# Side-chain replacements in a minibinder against ALG13

The target, UDP-N-acetylglucosamine transferase subunit ALG13 from Kickxellaceae: MSVYVTVGTTGFDELIRTVSTRAFLQCLAARGFRRLCVQYGTSEEEFAQPRTESDAFGIAIESFDYTSHPQNYVEQADLVICHAGTGSILEALHSRKPTIVVVNRGLMDNHQCEIAQELARRGYLVAAEPCGLAEAISSGEYARLEPYPNANPQPIGEMLDEETTPL

The starting binder, 86 residues long: MSKMEELLKEAEKLKEEYKKNPNDREKRYEILKKMLKISIILMEEGTDEEFDKFLSIFISTLSPPNATRLFIHVMNPYGIKEFLNQ

Predicted starting complex, target first:
Amino acid sequence: MSVYVTVGTTGFDELIRTVSTRAFLQCLAARGFRRLCVQYGTSEEEFAQPRTESDAFGIAIESFDYTSHPQNYVEQADLVICHAGTGSILEALHSRKPTIVVVNRGLMDNHQCEIAQELARRGYLVAAEPCGLAEAISSGEYARLEPYPNANPQPIGEMLDEETTPL
Amino acid sequence: MSKMEELLKEAEKLKEEYKKNPNDREKRYEILKKMLKISIILMEEGTDEEFDKFLSIFISTLSPPNATRLFIHVMNPYGIKEFLNQ
């Protein structure tokens, strides 16, 4: 089983630091994950890859800064851990992959956080802060998510009809 | 100016046109369809930051109840594509 971690183009230092820890690797191994792929963006300095810890847990680690083909990594993953970028969330959900979205602590009134929280409320993904990521892995809640809805044009038409009705 | 920046400027113009035409249902409907088309392009070709800027414009265009519903519909681009092709 494999995990794909992605932070988009601008990076996410706290998330990358968290996924570099022994505690995180131990939680992954306990859940049967044996491969970890980390796309770290601009957060390279935060990615300390302790080879001894990865070998002790039997986890093969791959990492890189950017890819033009993120869908290949998502499709190969059994769990996606992503920043709250809307494009990254959609790619994971449409690939039917269990998803944990890590929100940036201290963000205020951010529609990314609102989107992640609403999807979590509906049961389509797990939303966590970096400090809660190891617990989110250990809980296994990501394995019990609701299926993300199939494409349906009818609710879109209904929304547009309601929105354009004169006040 | 990049293609994505041009689309973001187009979205701002559409928002202004939408607010200027509160009683022209057909024009408002066509404006919202153009917004949906832009959302697909930015989602597929734009950065997360560019798409998030667009979402702020689109959300502020809509009435509060439908701004909430937009999150679900924007999160399902295949439904948007099917709707636009009808």
């Amino acid at each position: 089983m494999s995990v794909y971690v992605t932070v988009g183009t601008t990076g996410f230092d706290e998330l990358i630091r968290t996924v570099s820890t022994r505690a995180f690797l131990q939680c992954l191994a306990a859940r049967g994950f044996r491969r970890l792929c980390v796309q770290y963006g601009t957060s390279e300095e935060e990615f300390a890859q302790p080879r001894t810890e990865s070998d002790a847990f039997g986890i093969a680690i791959e990492s890189f800064d950017y890819t033009s083909h993120p869908q290949n990594y998502v499709e190969q993953a059994d769990l996606v851990i992503c920043h709250a970028g809307t494009g990254s969330i959609l790619e994971a959900l449409h690939s039917r992959k269990p998803t944990i979205v890590v929100v940036n602590r201290g963000l205020m009134d951010n529609h990314q956080c609102e989107i992640a929280q609403e999807l979590a409320r509906r049961g389509y993904l797990v939303a966590a802060e970096p400090c809660g990521l190891a617990e989110a892995i250990s809980s296994g809640e990501y394995a019990r998510l609701e299926p993300y809805p199939n494409a349906n044009p009818q609710p879109i038409g209904e929304m547009l009809d309601e929105e354009t009705t004169p006040l | 100016m990049s293609k994505m920046e041009e689309l973001l400027k187009e979205a701002e113009k559409l928002k202004e046109e939408y607010k200027k035409n509160p009683n022209d249902r057909e024009k408002r409907y066509e404006i919202l369809k153009k917004m949906l088309k832009i959302s697909i392009i930015l989602m597929e070709e734009g950065t997360d930051e560019e798409f998030d800027k667009f979402l702020s414009i689109f959300i502020s265009t809509l009435s509060p109840p439908n701004a909430t519903r937009l999150f679900i519909h924007v999160m399902n681009p295949y439904g948007i594509k099917e709707f636009l092709n009808q």

The site includes three main stretches of the target. His83 to His94 runs from a loop into a helix, His111 to Arg122 mixes charged and nonpolar side chains, and Tyr148 to Pro166 offers hydrophobic Ile156, Met159 and Leu160 beside acidic Asp161, Glu162 and Glu163. The binder meets them mostly with helices 2, 3 and 4.

All structures and effects on binding here are computed rather than measured, and reflect how a prediction model judges the interface. Each variant is built on the best design so far, called the current lead.

## Arg28Thr

Arg28Thr may render the binder less potent than the starting design, according to the prediction. In helix 2, Arg28 hydrogen-bonds to the backbone of target Glu163 and Thr164. Threonine is probably too short to do so, although the variant cannot be placed reliably on the target. Arg28 stays.

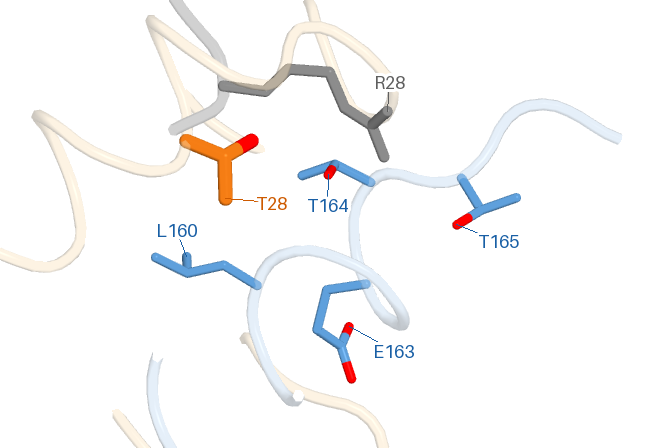
Arg28Thr near target Glu163 and Thr164, with the old side chain gray, the new one orange and target residues blue. Each close-up shows one of several predicted models, with close polar atoms joined by dashes; only those that persist from model to model count as bonds in the text.

## Tyr29Arg, Ile38Leu, Ser63Lys and Met75Gln

Should these four replacements be adopted, the target is expected to be held more weakly. In the current lead, Tyr29 rests on target Leu160 and Thr164, Ser63 hydrogen-bonds to target Glu163, and Ile38 has no consistent partner. Binder Met75 lies against target Thr86, Ile89, Leu90 and Ile115, a largely nonpolar patch that may suit glutamine poorly. The variant's binding geometry is uncertain, however, and no single replacement can be blamed. None is kept.

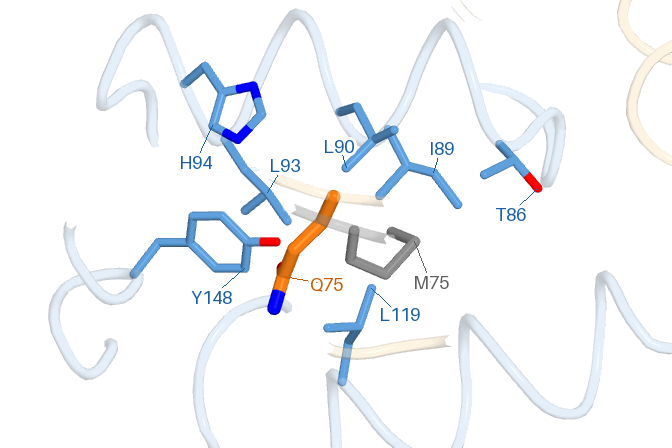
Met75Gln laid onto the earlier design's pose, among target Thr86, Ile89, Leu90 and Tyr148.

## Ile59Glu and Thr68Glu

With the current lead as the baseline, Ile59Glu with Thr68Glu raises predicted affinity. In helix 3, Ile59 simply touches target His111, whereas Glu59 hydrogen-bonds to it, pairing a carboxylate with a polar ring. Binder position 68 makes no lasting contact before or after. The new bond is a plausible cause, but the replacements are not tested separately. Both are carried forward.

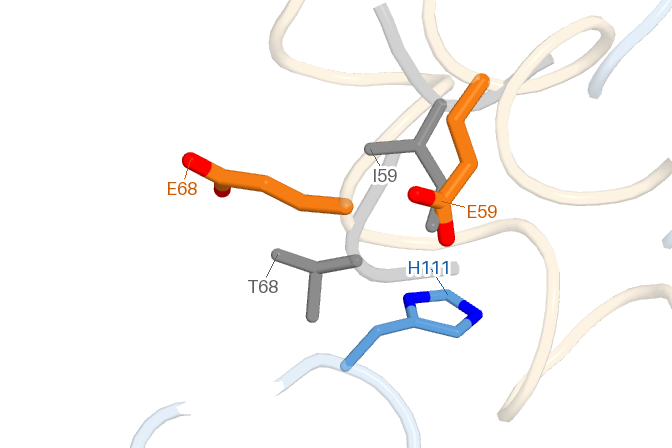
Ile59Glu and Thr68Glu, shown with target His111.

## Tyr18Arg, Leu32His, Asp48Tyr and Asn66Leu

This set is predicted to render the binder far less potent than the current lead. Binder Tyr18 and Asn66 hydrogen-bond to target Glu163, and Leu32 lies on target Leu160. Binder Asp48 bonds to target His83, Ser88 and the backbone of Gly87 and Ser88, an arrangement a bulky tyrosine is unlikely to reproduce. No dependable complex emerges to show which loss matters, and the set is dropped.

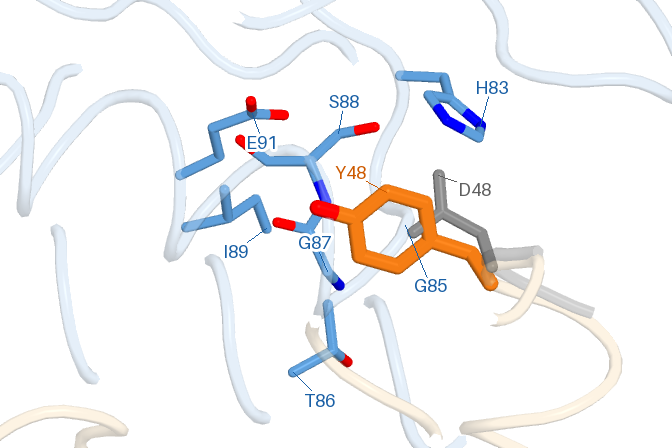
Asp48Tyr laid onto the earlier design's pose, beside target His83, Gly87 and Ser88.

## Tyr29Arg, Ser63Pro, Asn76Asp and Pro77Tyr

Should these replacements be adopted, the modelled hold on the target weakens. Arg29 trades tyrosine's packing for a salt bridge with target Asp161 and a bond to the target's Gly157 backbone. Tyr77 settles against target Leu90, while position 76 stays marginal. However, Pro63 loses serine's bonds to target Glu163, and binder Tyr18 lets go of it too. These losses may outweigh the gains. The current lead stands.

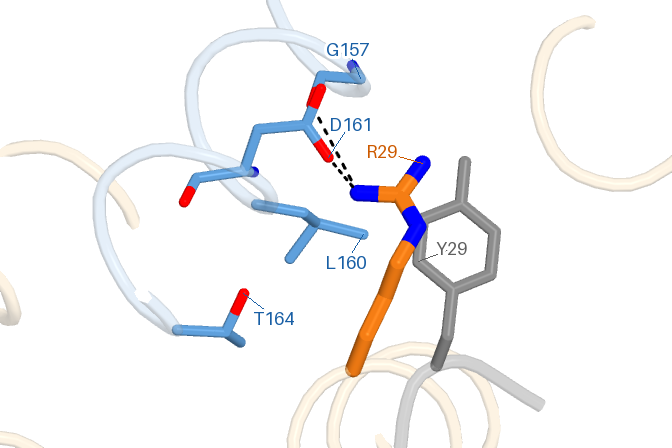
Tyr29Arg with target Gly157, Leu160, Asp161 and Thr164.

## Met43Phe

Against the current lead, Met43Phe raises computed affinity. Met43, in helix 2, only grazes target Leu90, while phenylalanine covers target Gly87, Leu90 and Glu91. Nearby, binder Asp48 packs more closely and Glu49 gains a hydrogen bond to target Thr9. The broad, rigid ring probably fills space that methionine leaves open. Phe43 is kept.

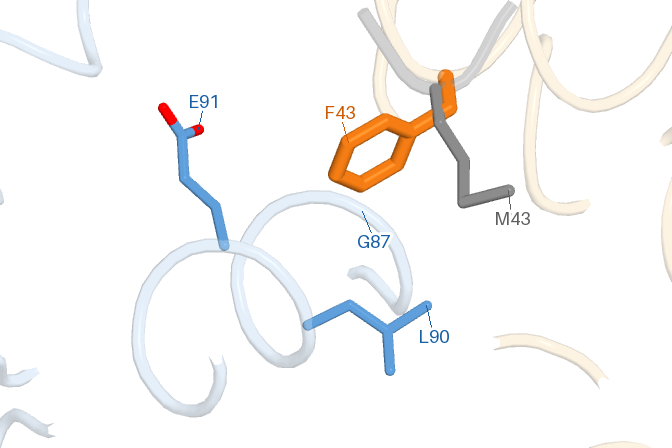
Met43Phe with target Gly87, Leu90 and Glu91.

## Phe54Tyr

Phe54Tyr may leave the binder less potent than the current lead, the model predicts. Neither ring at this helix 3 position steadily touches the target. Elsewhere, binder Arg28 loses contacts with target Glu163 and Thr164, and Ile72 leaves target Leu119. Direct contacts do not explain the result, though the added hydroxyl might disturb the binder's own packing. Phe54 stays.

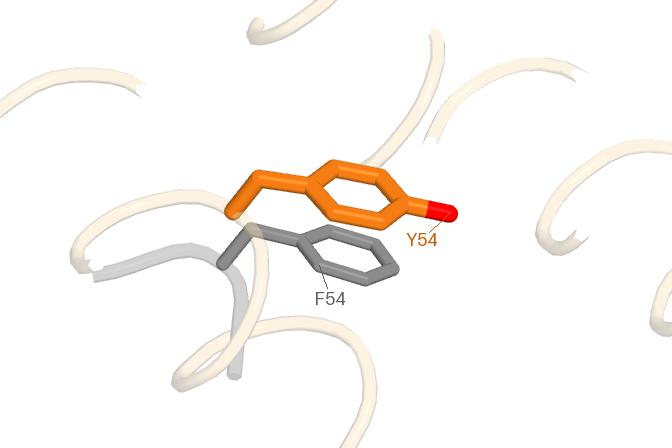
Phe54Tyr, with no target residue close enough to be drawn.

## Leu7Ala, Tyr29Arg, Met75Ile and Pro77Met

Should these four be adopted, the target is predicted to be held more tightly. Arg29 again pairs with target Asp161. In helix 4, Met75 by now only skims the surface, whereas Ile75 sits on target Tyr148 and Pro149. Met77 reaches target Leu90, where proline has no stable contact, and binder position 7 remains off the interface.

All four are carried forward, even though binder Glu59 now lies near the like charge of target Glu114. Arg29 also appears in two rejected variants, so its presence alone does not decide the outcome.

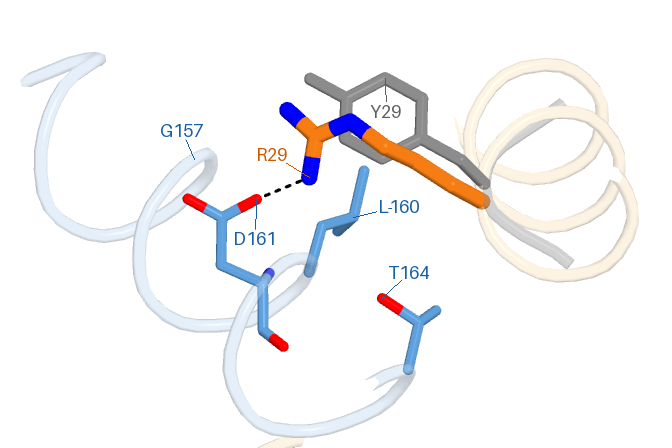
Tyr29Arg beside target Asp161, with Gly157, Leu160 and Thr164 also drawn.

## Leu32Tyr and Tyr78His

With the current lead as the baseline, Leu32Tyr with Tyr78His keeps predicted affinity about level. Binder position 32 still touches target Leu160 and Glu163, and position 78 still touches target Leu90 and His94. Both seem to tolerate a different side chain that keeps the same partners. The current lead is retained.

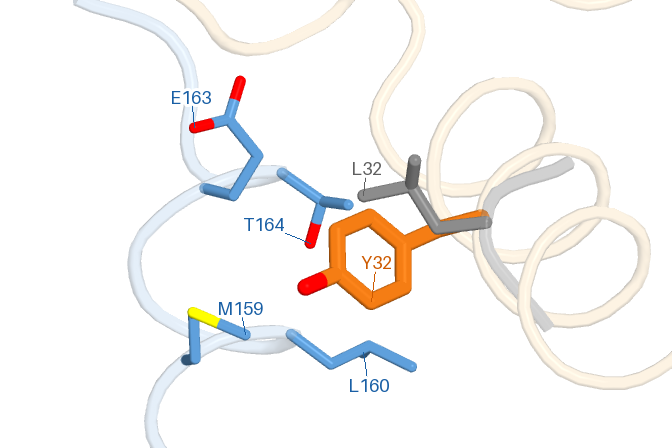
Leu32Tyr with target Met159, Leu160, Glu163 and Thr164.

## Arg29Ser and Phe43Ile

Arg29Ser with Phe43Ile is expected to render the binder less potent than the current lead. Serine gives up the salt bridge to target Asp161 and only brushes target Thr164. Isoleucine loses the ring's contact with target Gly87 and scarcely reaches target Leu90. Both side chains appear too short, though their shares of the loss are unknown. Neither is kept.

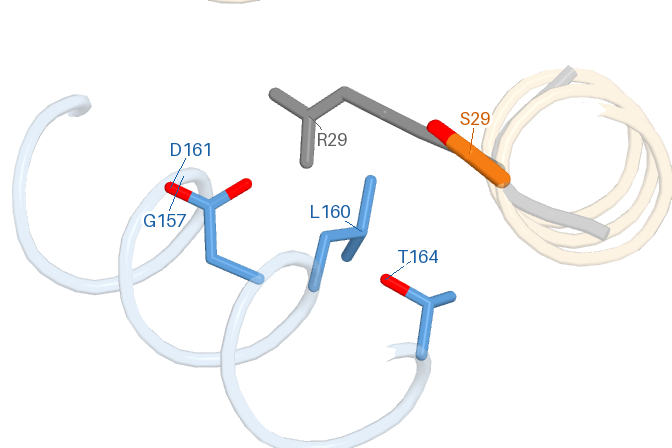
Arg29Ser with target Gly157, Leu160, Asp161 and Thr164.

## Tyr18Ile, Ser56Ala, Ile75Phe and Asn76Lys

Should this group be adopted, the target is predicted to be held far more weakly. Ile18 cannot make tyrosine's hydrogen bond to target Glu163. Binder Asn76 bonds to the backbone of target Asn152 and lies against target Pro155 and Ile156, but lysine meets only target Pro149. Binder position 56 stays out of contact.

Phe75 spreads across target Thr86, Leu90, Ile115, Leu119 and Tyr148, so wider contact at one position does not guarantee a better design. The group is discarded.

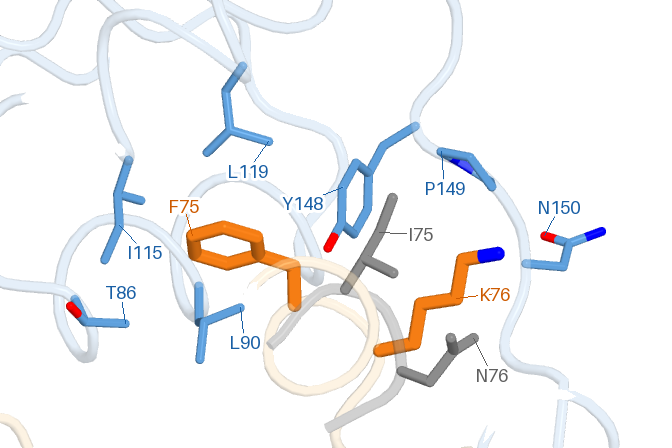
Ile75Phe and Asn76Lys with target Leu90, Ile115, Tyr148 and Pro149.

## Glu49Ile and Leu55Lys

Relative to the current lead, Glu49Ile with Leu55Lys sharply lowers computed affinity. Ile49 still touches target Thr10 but loses glutamate's hydrogen bonds to it and to target Thr9. Lys55 abandons leucine's contact with target Thr86, and binder Asp48 loses part of its network. Exchanging polar and nonpolar character at both positions may unseat helix 3. The pair is rejected.

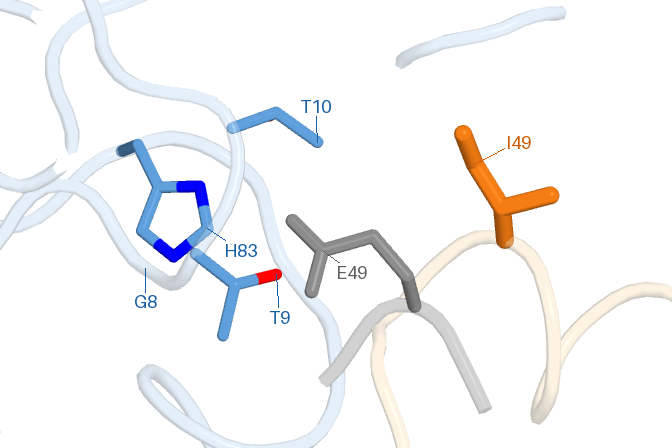
Glu49Ile with target Gly8, Thr9, Thr10 and His83.

## Leu36Tyr, Arg69Ser, Phe71His and Val74Tyr

In the prediction, these replacements render the binder far less potent than the current lead. Tyr36 adds target Ile156 and Met159 to leucine's contact with target Leu160, but helix 4 gives up much. Ser69 loses arginine's packing and its salt bridge with target Glu163. His71 shifts from target Glu118, Leu119 and Arg122 to Glu114 and Ile115. Val74 nestles against target Thr86, Leu90 and Ile115, whereas tyrosine, perhaps too large, makes only glancing contacts. None is carried forward.

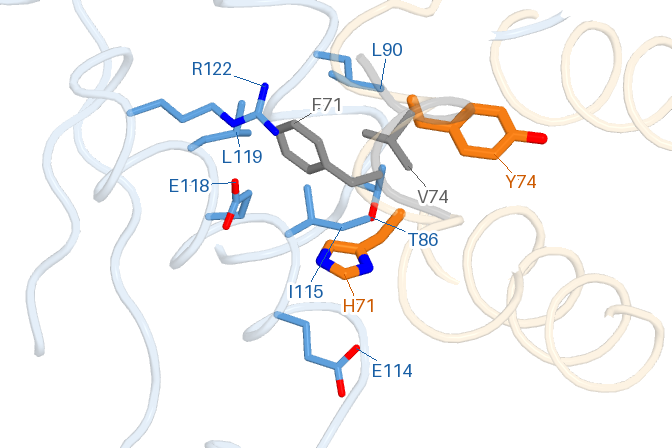
Phe71His and Val74Tyr with target Thr86, Leu90, Ile115, Leu119 and Arg122.

## Arg25Ser, Arg29Thr, Asp48Ser and Val74Met

Should these four be adopted, the modelled hold on the target becomes much weaker. Ser25 and Thr29 both hydrogen-bond to target Thr164, but the salt bridge to target Asp161 disappears. Ser48 retains only faint contact with target His83 through Ser88, and Met74 exchanges valine's packing for a light touch on target Leu90. The new bonds apparently cannot compensate, and the current lead stands.

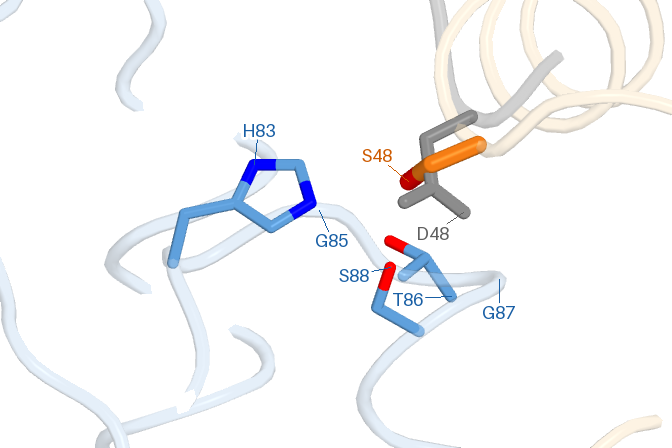
Asp48Ser with target His83, Gly85, Thr86, Gly87 and Ser88.

## Asp48Asn

With the current lead as the baseline, Asp48Asn greatly lowers predicted affinity. Asparagine keeps a hydrogen bond to target Ser88 but loses those to target His83 and the backbone of Gly87 and Ser88. These backbone groups lie at the start of a helix, where exposed NH groups favor a negative charge. Since the two side chains are similar in size, the carboxylate is probably what matters, consistent with the variants containing Tyr48 and Ser48. Asp48 stays.

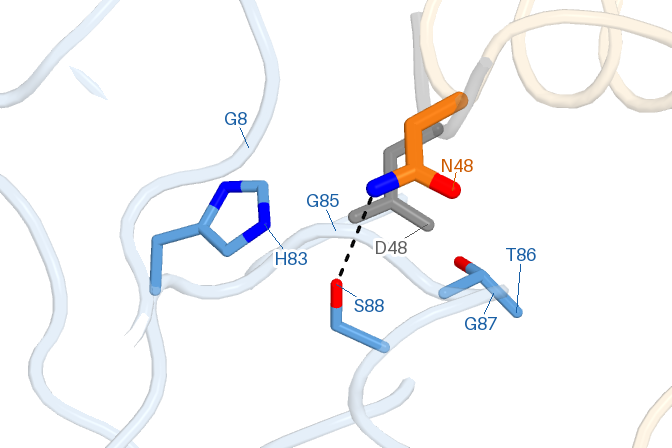
Asp48Asn with target His83, Gly85, Gly87 and Ser88.

## Phe71Asp

Phe71Asp may render the binder less potent than the current lead, by the model's estimate. Phenylalanine lies against target Glu118, Leu119 and Arg122. Aspartate instead touches target Ile115 and brings its charge close to target Glu114. Lost packing and repulsion probably both contribute, and Phe71 is retained.

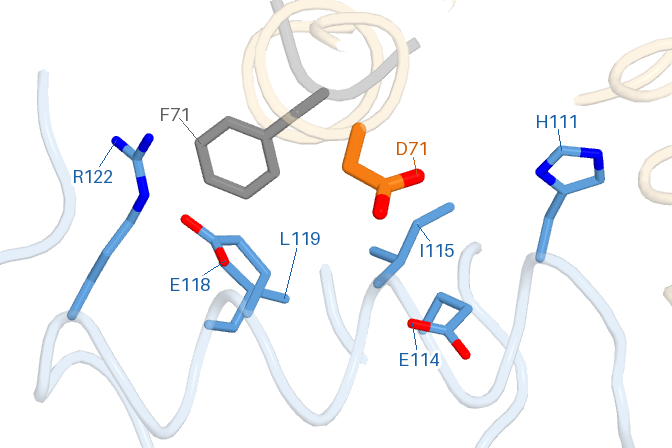
Phe71Asp with target Glu114, Ile115, Glu118, Leu119 and Arg122.

## The resulting design

The best design overall carries Leu7Ala, Tyr29Arg, Met43Phe, Ile59Glu, Thr68Glu, Met75Ile and Pro77Met. Its interface is confidently modelled, and it is predicted to bind far better than the starting design.

Its sequence: MSKMEEALKEAEKLKEEYKKNPNDREKRREILKKMLKISIILFEEGTDEEFDKFLSIFESTLSPPNAERLFIHVINMYGIKEFLNQ

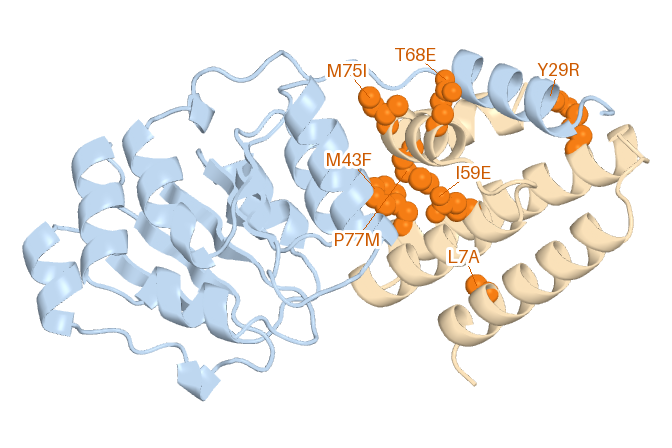
The whole final complex, with the target pale blue, the binder pale orange and side chains that differ from the start as orange spheres.

## What this target wants from a binder

The predictions most clearly favor aspartate at binder position 48, facing target His83, Gly87 and Ser88. Single replacements also support phenylalanine at 43 against target Leu90, phenylalanine at 71 against target Leu119, and a long arginine at 28 beside target Thr164.

Evidence from combined replacements is less direct. It favors binder Arg29 and Arg69 opposite target Asp161 and Glu163, and hydrogen-bonding side chains at binder Tyr18, Glu49 and Asn76. It also favors nonpolar packing from binder Leu55, Val74, Ile75 and Met77, while positions 32 and 78 appear more tolerant.

The predictions argue against removing the binder's carboxylate at 48, even for an amide, putting an acid at 71, adding a hydroxyl to Phe54, or shortening the side chains that reach the target's acidic stretch.